# Nanobody edits against a Streptomyces DUF4232 domain-containing protein

Target sequence: MRFARLLTTAALSGAAVLATAAVPAQAAPQADRGPVRALCSTANADFTVRNVSRPINHQLITVTNTGSEPCNLLKAPLLGFDDDTYVGARAIEESAPQAVVTLKPGESGYAGLTLSAGDGSGENGRYVRTAHVFLDSGDGSEGGPDSVRLPKGTWIDDSAAVTYWQSNAADALVW

Starting nanobody, numbered sequentially like the target: EVQLVESGGGVVQPGGSLRLSCVASRITKRLFPVAWYRQTPGNQRDWLATIMFRDRTSYADSVKGRFTVSRDNAKNTVYLQMNSLRPEDTALYYCRDLFTGYWGQGTLVTVSS

Here is the predicted structure of the unmutated complex.
Amino acid sequence: MRFARLLTTAALSGAAVLATAAVPAQAAPQADRGPVRALCSTANADFTVRNVSRPINHQLITVTNTGSEPCNLLKAPLLGFDDDTYVGARAIEESAPQAVVTLKPGESGYAGLTLSAGDGSGENGRYVRTAHVFLDSGDGSEGGPDSVRLPKGTWIDDSAAVTYWQSNAADALVW
Amino acid sequence: EVQLVESGGGVVQPGGSLRLSCVASRITKRLFPVAWYRQTPGNQRDWLATIMFRDRTSYADSVKGRFTVSRDNAKNTVYLQMNSLRPEDTALYYCRDLFTGYWGQGTLVTVSS
Repeated sequence: MRFARLLTTAALSGAAVLATAAVPAQAAPQADRGPVRALCSTANADFTVRNVSRPINHQLITVTNTGSEPCNLLKAPLLGFDDDTYVGARAIEESAPQAVVTLKPGESGYAGLTLSAGDGSGENGRYVRTAHVFLDSGDGSEGGPDSVRLPKGTWIDDSAAVTYWQSNAADALVW
Repeated sequence: EVQLVESGGGVVQPGGSLRLSCVASRITKRLFPVAWYRQTPGNQRDWLATIMFRDRTSYADSVKGRFTVSRDNAKNTVYLQMNSLRPEDTALYYCRDLFTGYWGQGTLVTVSS
């Protein structure tokens, strides 16, 4: 056993000291959080749409920040459906959140999509397969949309409406 | 492939008006959303106006009140009405299909006395 020399080397391998290398990971969580000014864009966001059991005629739109930096969501998603992009969903202005919705990396925001008015007054009902989602840039310089598959059997009409972005799903589904 | 064709450019005196047109190919009807841009030599393209779903419009501060974007769905055409033109409005004007990101070829507007 070369322990006098190996202990010197292996004790210096005080690799024990290697335990110290594992420790520095704690420093990363102290991210400096100044005011978030960047807007979320479709280039660094993923979208999903799912049916919800309550309320009826609703779907939940989820946006997830896939980028490495926090970003803000403005207003409501701008939605078109399939090749019928003239109408789209209207924004429910009353649903504006109390504060700007900011997504840290990996966090999600939510919007509630009402597919048709509950009183049956909507017109031009049709089945749709795809939603085209633009994120509001505030200045008209939006990039291209992200296209997201809708749940099978989605039927929509011209009374369709969508909430502003919310920080949780429950707030998106009360409208 | 979507093809956009701008037209209506020309030479006009300061204070004059022009109406630009952006026509989409018949194969694709995705004129909406559409945005107008302009470019001077050596510079990036500047956004001017957008027409979105439900005819929602937005404008850059530099043209607000002077320029109006509109569309005629029957003709698959988006218009840019430009009023009170100034020499600094001289540029190559483009429309862009925001669905595909494709640009038209551009139409030249020259404002000079």

All structures and binding changes are computational predictions, and none has been confirmed by measurement.

## Round 1: F32I+F53V+F99W

The binder bearing F32I+F53V+F99W is predicted to engage the target far less tightly than the parent, here the starting nanobody. In the parent, F32 (CDR1) meets target T85 and Y86, F53 (CDR2) covers target L78, L79, G80, T85 and F134, and F99 (CDR3) lies against target T85, H132 and F134. Replacing these rings together plausibly spoils a largely nonpolar fit, but the variant cannot be placed reliably.

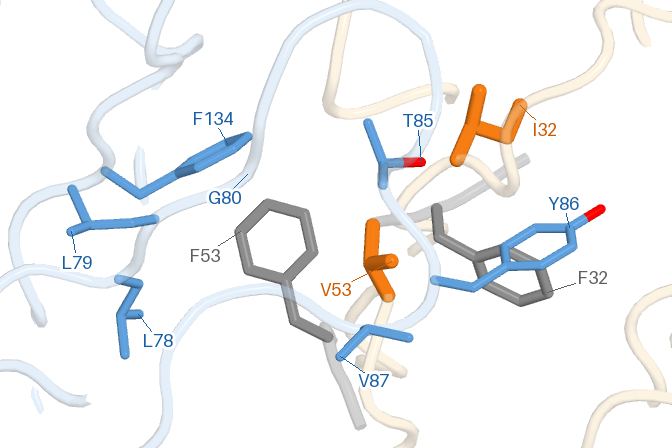
F53V and F32I, overlaid on the parent's pose near target L78, Y86 and F134, with old side chains gray, new ones orange and target residues blue. Dashes in these pictures mark polar contacts in a single prediction; the text goes by what most predictions agree on, which may be fewer bonds.

## Round 2: R30E+L98F+F99L

The computed affinity of R30E+L98F+F99L comes out far behind the parent's. Binder R30 rests against target D83, which a glutamate might repel, while binder L98 and F99 both contact target F134. No dependable binding mode emerges, leaving the cause unresolved.

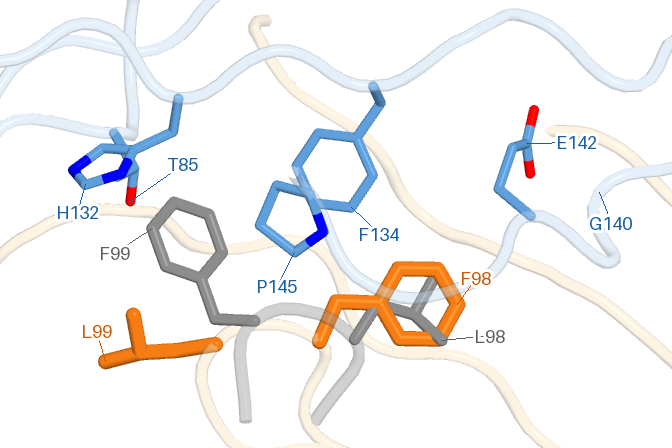
L98F and F99L, overlaid on the parent's pose near target H132 and F134.

## Round 3: F32N+R54M+L98V

With F32N+R54M+L98V, predicted binding is diminished. Binder N32 hydrogen-bonds to target T85 but lacks the ring's contact with Y86. M54 keeps the backbone pairing with target Y86 while losing the arginine's contacts with V87 and R90 and its hydrogen bonds to G88 and D158. V98 still reaches target F134, but binder P33 no longer does. The thinner interface may explain the decline.

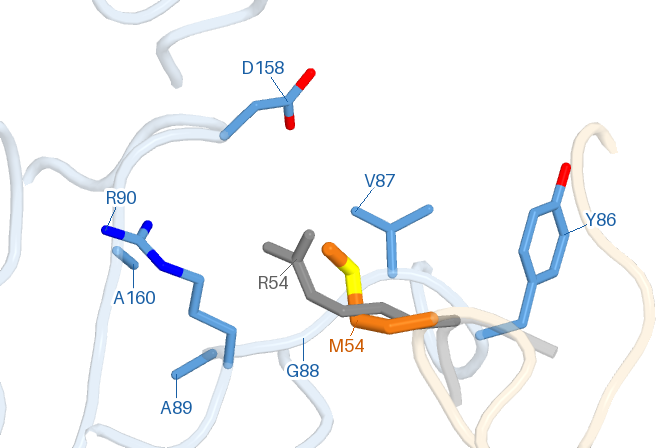
R54M near target Y86, G88, R90 and D158.

## Round 4: F32Y+R54A+R56Y

For F32Y+R54A+R56Y, modelled affinity increases, and this variant becomes the parent. In CDR2, R56 only grazed target L78 and D136, whereas Y56 lays its ring against L78 and hydrogen-bonds to D136, suiting this mixed nonpolar and acidic site. A54 contacts target G88, giving up the arginine's hydrogen bonds but removing a positive charge beside target R90.

Binder Y32 merely brushes target T85. Binder W47 gains contact with target G138, although it and T50 lose their hydrogen bonds to G140. Y56 is a plausible contributor, but no edit is isolated.

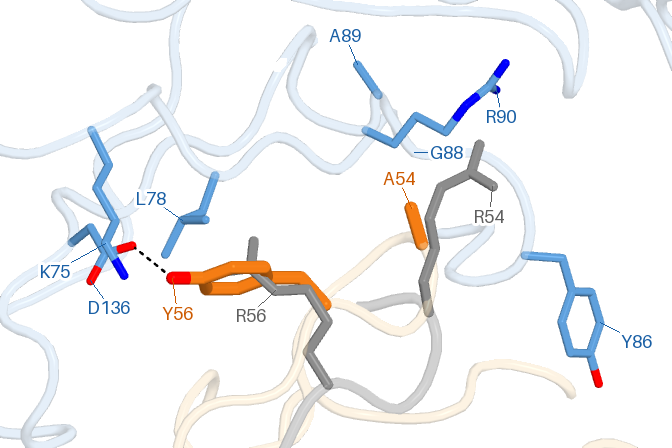
R54A and R56Y near target L78, G88, R90 and D136.

## Round 5: M52F+F99H

The binder bearing M52F+F99H is expected to bind far less tightly than the parent. Binder M52 contacts target L78 and F134, and F99 now lies against target H132 and P145. A more polar histidine may suit that surface poorly, but the modelled complex is too uncertain to separate the edits.

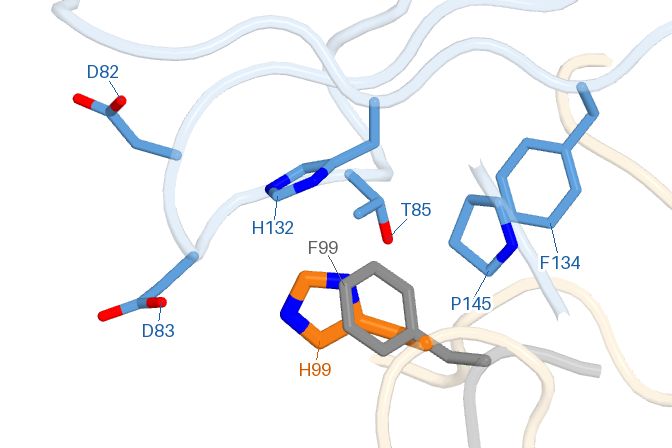
F99H near target H132, F134 and P145.

## Round 6: L31S+F53H+L98Y

Set against the parent, L31S+F53H+L98Y comes out far behind in predicted affinity. Binder L31 hydrogen-bonds through its backbone to target T85, while F53 and L98 flank target F134. Each replacement adds polarity, which could be costly if buried, though no trustworthy structure is available to show this.

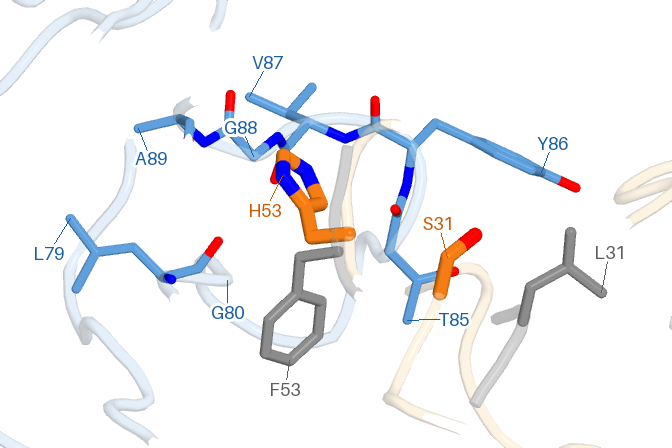
F53H and L31S, overlaid on the parent's pose near target L79, G80 and T85.

## Round 7: M52F+L98K+F99M

With M52F+L98K+F99M, computed binding is greatly enhanced, and all three edits are carried forward. Binder F52 keeps the methionine's contacts with target L78 and F134 and adds E142. K98 preserves the leucine's contact with target F134 while forming a salt bridge with E142 and a hydrogen bond to the G143 backbone. Lysine seems well matched here, with a hydrocarbon stem for the ring and a charged tip for the acid.

Flexible M99 retains target H132 and P145 and also reaches F134. Since M52F is shared with round 5, the loss there likely reflects F99H or the pairing.

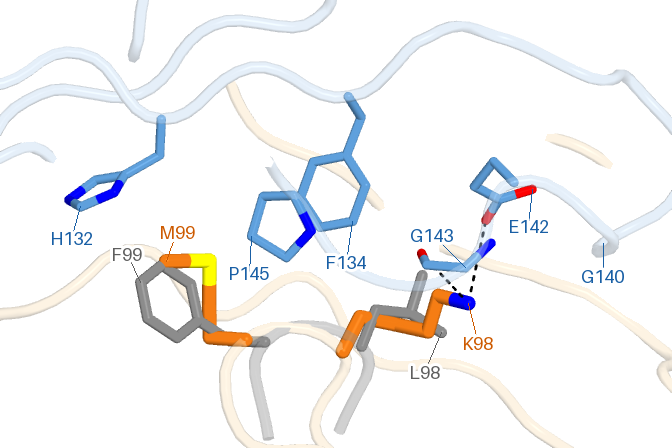
L98K and F99M near target H132, F134, E142 and G143.

## Round 8: F52E+Y56F+S58A

For F52E+Y56F+S58A, predicted affinity decreases sharply relative to the parent. F52E puts a negative charge where the ring met target L78, F134 and E142. Y56F removes the hydroxyl, and the parent's tyrosine now hydrogen-bonds to target K75 as well as D136. Binder S58 only skims target G138. The first two edits are plausible liabilities, but the variant's placement is unreliable.

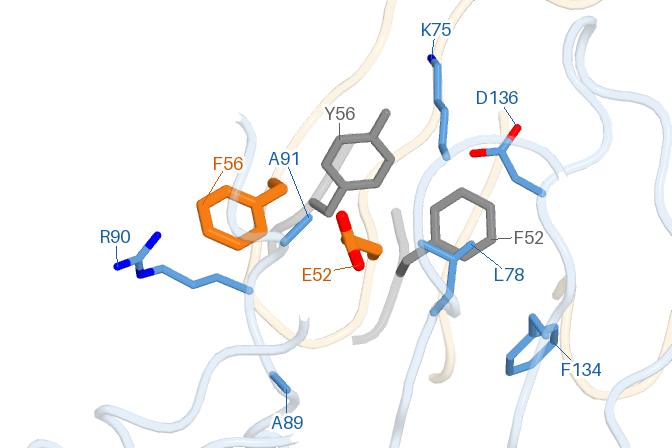
Y56F and F52E near target K75, L78, F134 and D136.

## Round 9: K29W+T50K

The binder bearing K29W+T50K is predicted to engage the target far less tightly than the parent. Binder K29 and T50 make only glancing contact with target D83 and E142, respectively. Lysine at 50 might seem to complement E142, but no credible complex results, and the parent's contacts do not explain the loss.

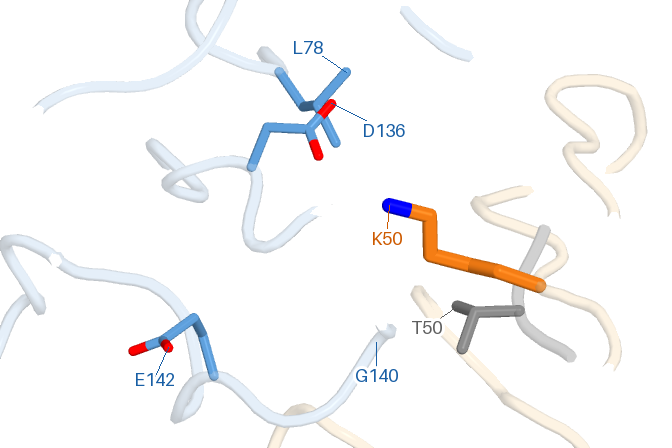
T50K near target D136, G140 and E142.

## Round 10: L31I+Y59R

The modelled affinity of L31I+Y59R comes out about even, and the parent is retained. Binder I31 brushes target T85, as leucine did, and also Y86. R59, like the tyrosine, scarcely reaches target G138. Both positions appear peripheral.

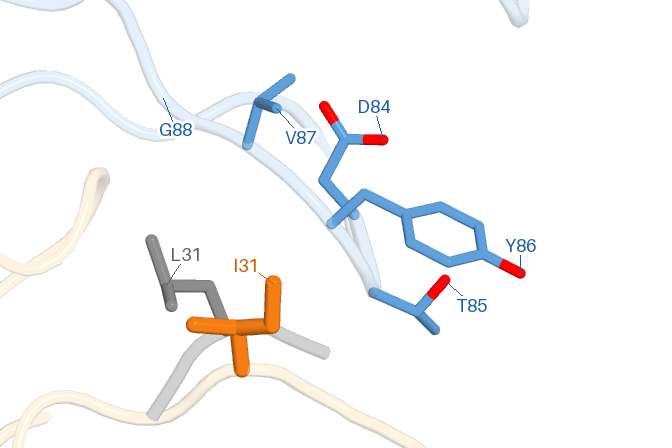
L31I near target T85 and Y86.

## Round 11: F52M+Y56R+K98L

With F52M+Y56R+K98L, which restores three starting residues, predicted binding is greatly diminished. Binder M52 and L98 keep target F134 but lose E142, and the bond to G143 disappears. R56 retains target L78 without the hydrogen bonds to K75 and D136. Binder P33 and F53 also lose target F134 and H132, respectively. Nonpolar contact alone appears not to replace the polar links.

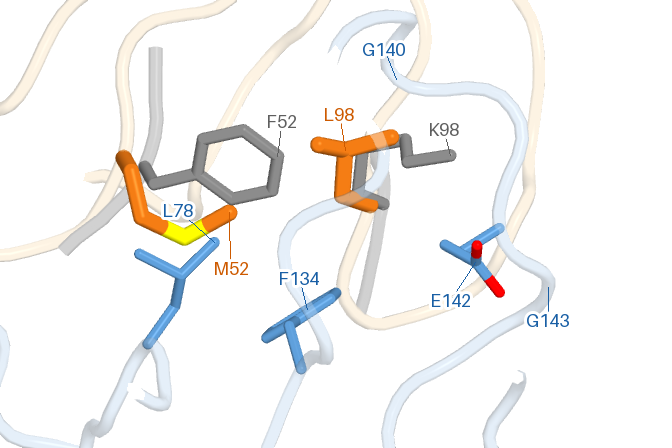
K98L and F52M near target L78, F134 and E142.

## Round 12: K29F+F52L+K98L

For K29F+F52L+K98L, computed affinity falls steeply. Binder F29 finds no lasting partner, and L52 and L98 keep their nonpolar contacts but lose target E142, salt bridge included. The unedited Y56 loses its bond to target K75. Binder W47 trades target G138 for S141, and T50 regains its bond to G140, evidently without compensating.

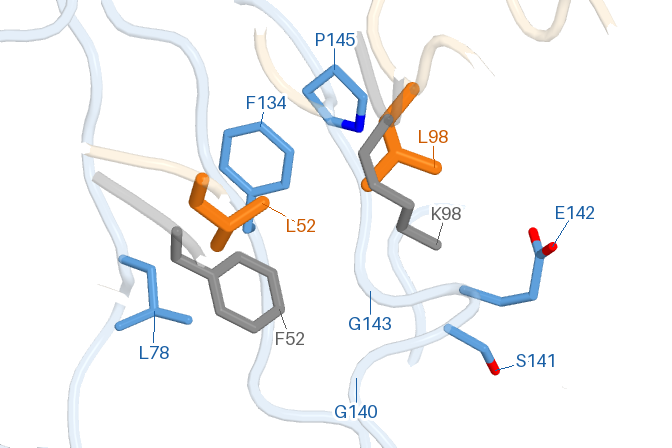
K98L and F52L near target L78, F134 and E142.

## Round 13: F53V+Y56H+Y59W

The binder bearing F53V+Y56H+Y59W is expected to bind far less tightly than the parent. Valine may be too small to span target L79, G80, H132 and F134 as binder F53 does. H56 is shorter than the tyrosine linking target K75 and D136, and binder Y59 is marginal. The variant has no well-defined placement, so these readings are tentative.

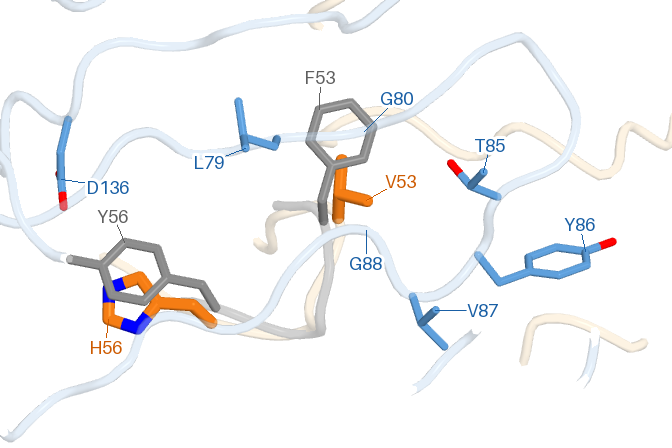
F53V and Y56H, overlaid on the parent's pose near target L79, G80 and D136.

## Round 14: R26K+Y56H+K98E

The predicted affinity of R26K+Y56H+K98E comes out far behind the parent's. Binder position 26 makes no persistent contact with either residue. H56 keeps target L78 and the bond to D136 but loses K75. E98 still touches target F134 but loses the links to E142 and G143, and binder F52 also loses E142. Repulsion between the glutamates probably contributes.

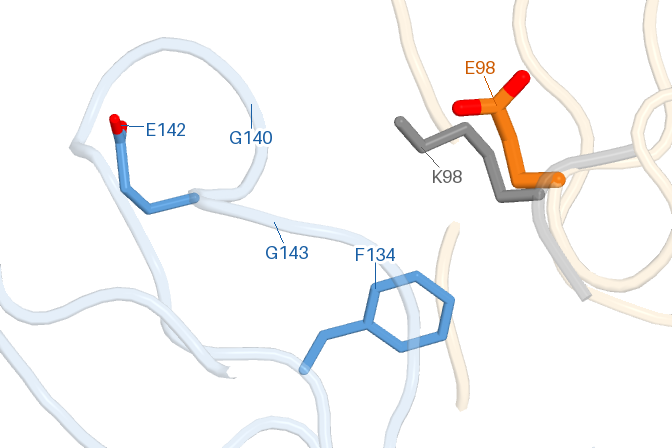
K98E near target F134, E142 and G143.

## Round 15: Y32F+P33V

With Y32F+P33V, predicted binding is enhanced, and both edits are kept. Binder Y32 had no stable contact, whereas the restored F32 settles against target D83, T85 and Y86. V33 contacts target F134 as proline did. Losing the hydroxyl or relaxing the proline-constrained backbone may help seat CDR1, but the effects are not separated.

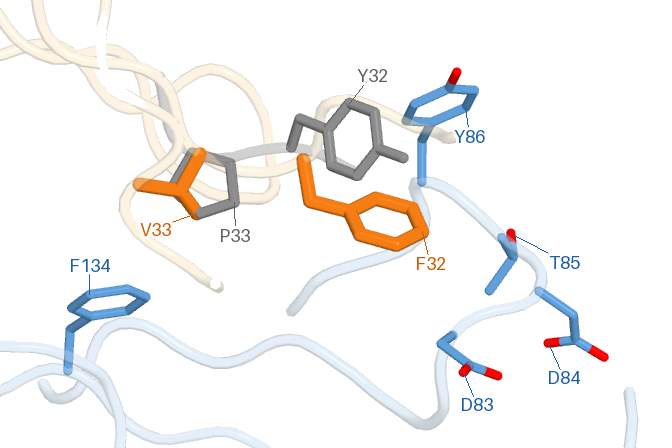
Y32F and P33V near target D83, T85, Y86 and F134.

## The design carrying P33V+M52F+R54A+R56Y+L98K+F99M

The round 15 variant is the best overall, with a confidently modelled interface and far stronger predicted binding than the starting nanobody.

Final sequence: EVQLVESGGGVVQPGGSLRLSCVASRITKRLFVVAWYRQTPGNQRDWLATIFFADYTSYADSVKGRFTVSRDNAKNTVYLQMNSLRPEDTALYYCRDKMTGYWGQGTLVTVSS

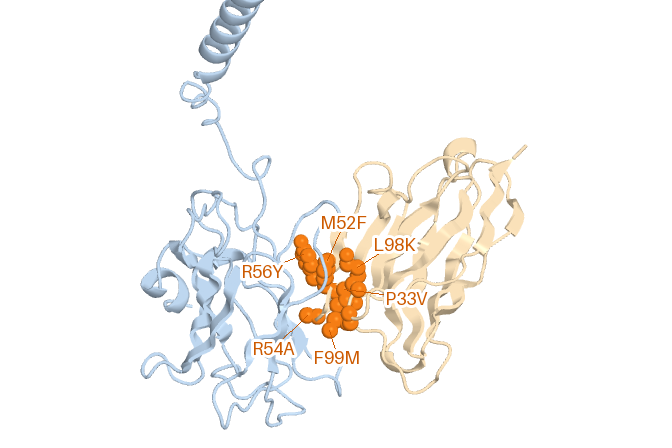
The final complex, with the target pale blue, the binder pale orange and side chains that differ from the start as orange spheres.

The predictions favor a largely nonpolar cluster around target F134: small V33, aromatic F52 and F53, and flexible M99. Beside it, they favor lysine at binder 98, paired with target E142, and tyrosine at 56, which covers target L78 and hydrogen-bonds to K75 and D136. Binder F32 lies against target T85 and Y86, small A54 sits by G88 and R90, and framework W47 covers G138 to G140.

Because edits came in groups, individual preferences remain inferences. The predictions argue against acids at binder 52 or 98, smaller or more polar residues at 53, histidine at 99, replacing Y56 or K98, and combining K29W with T50K.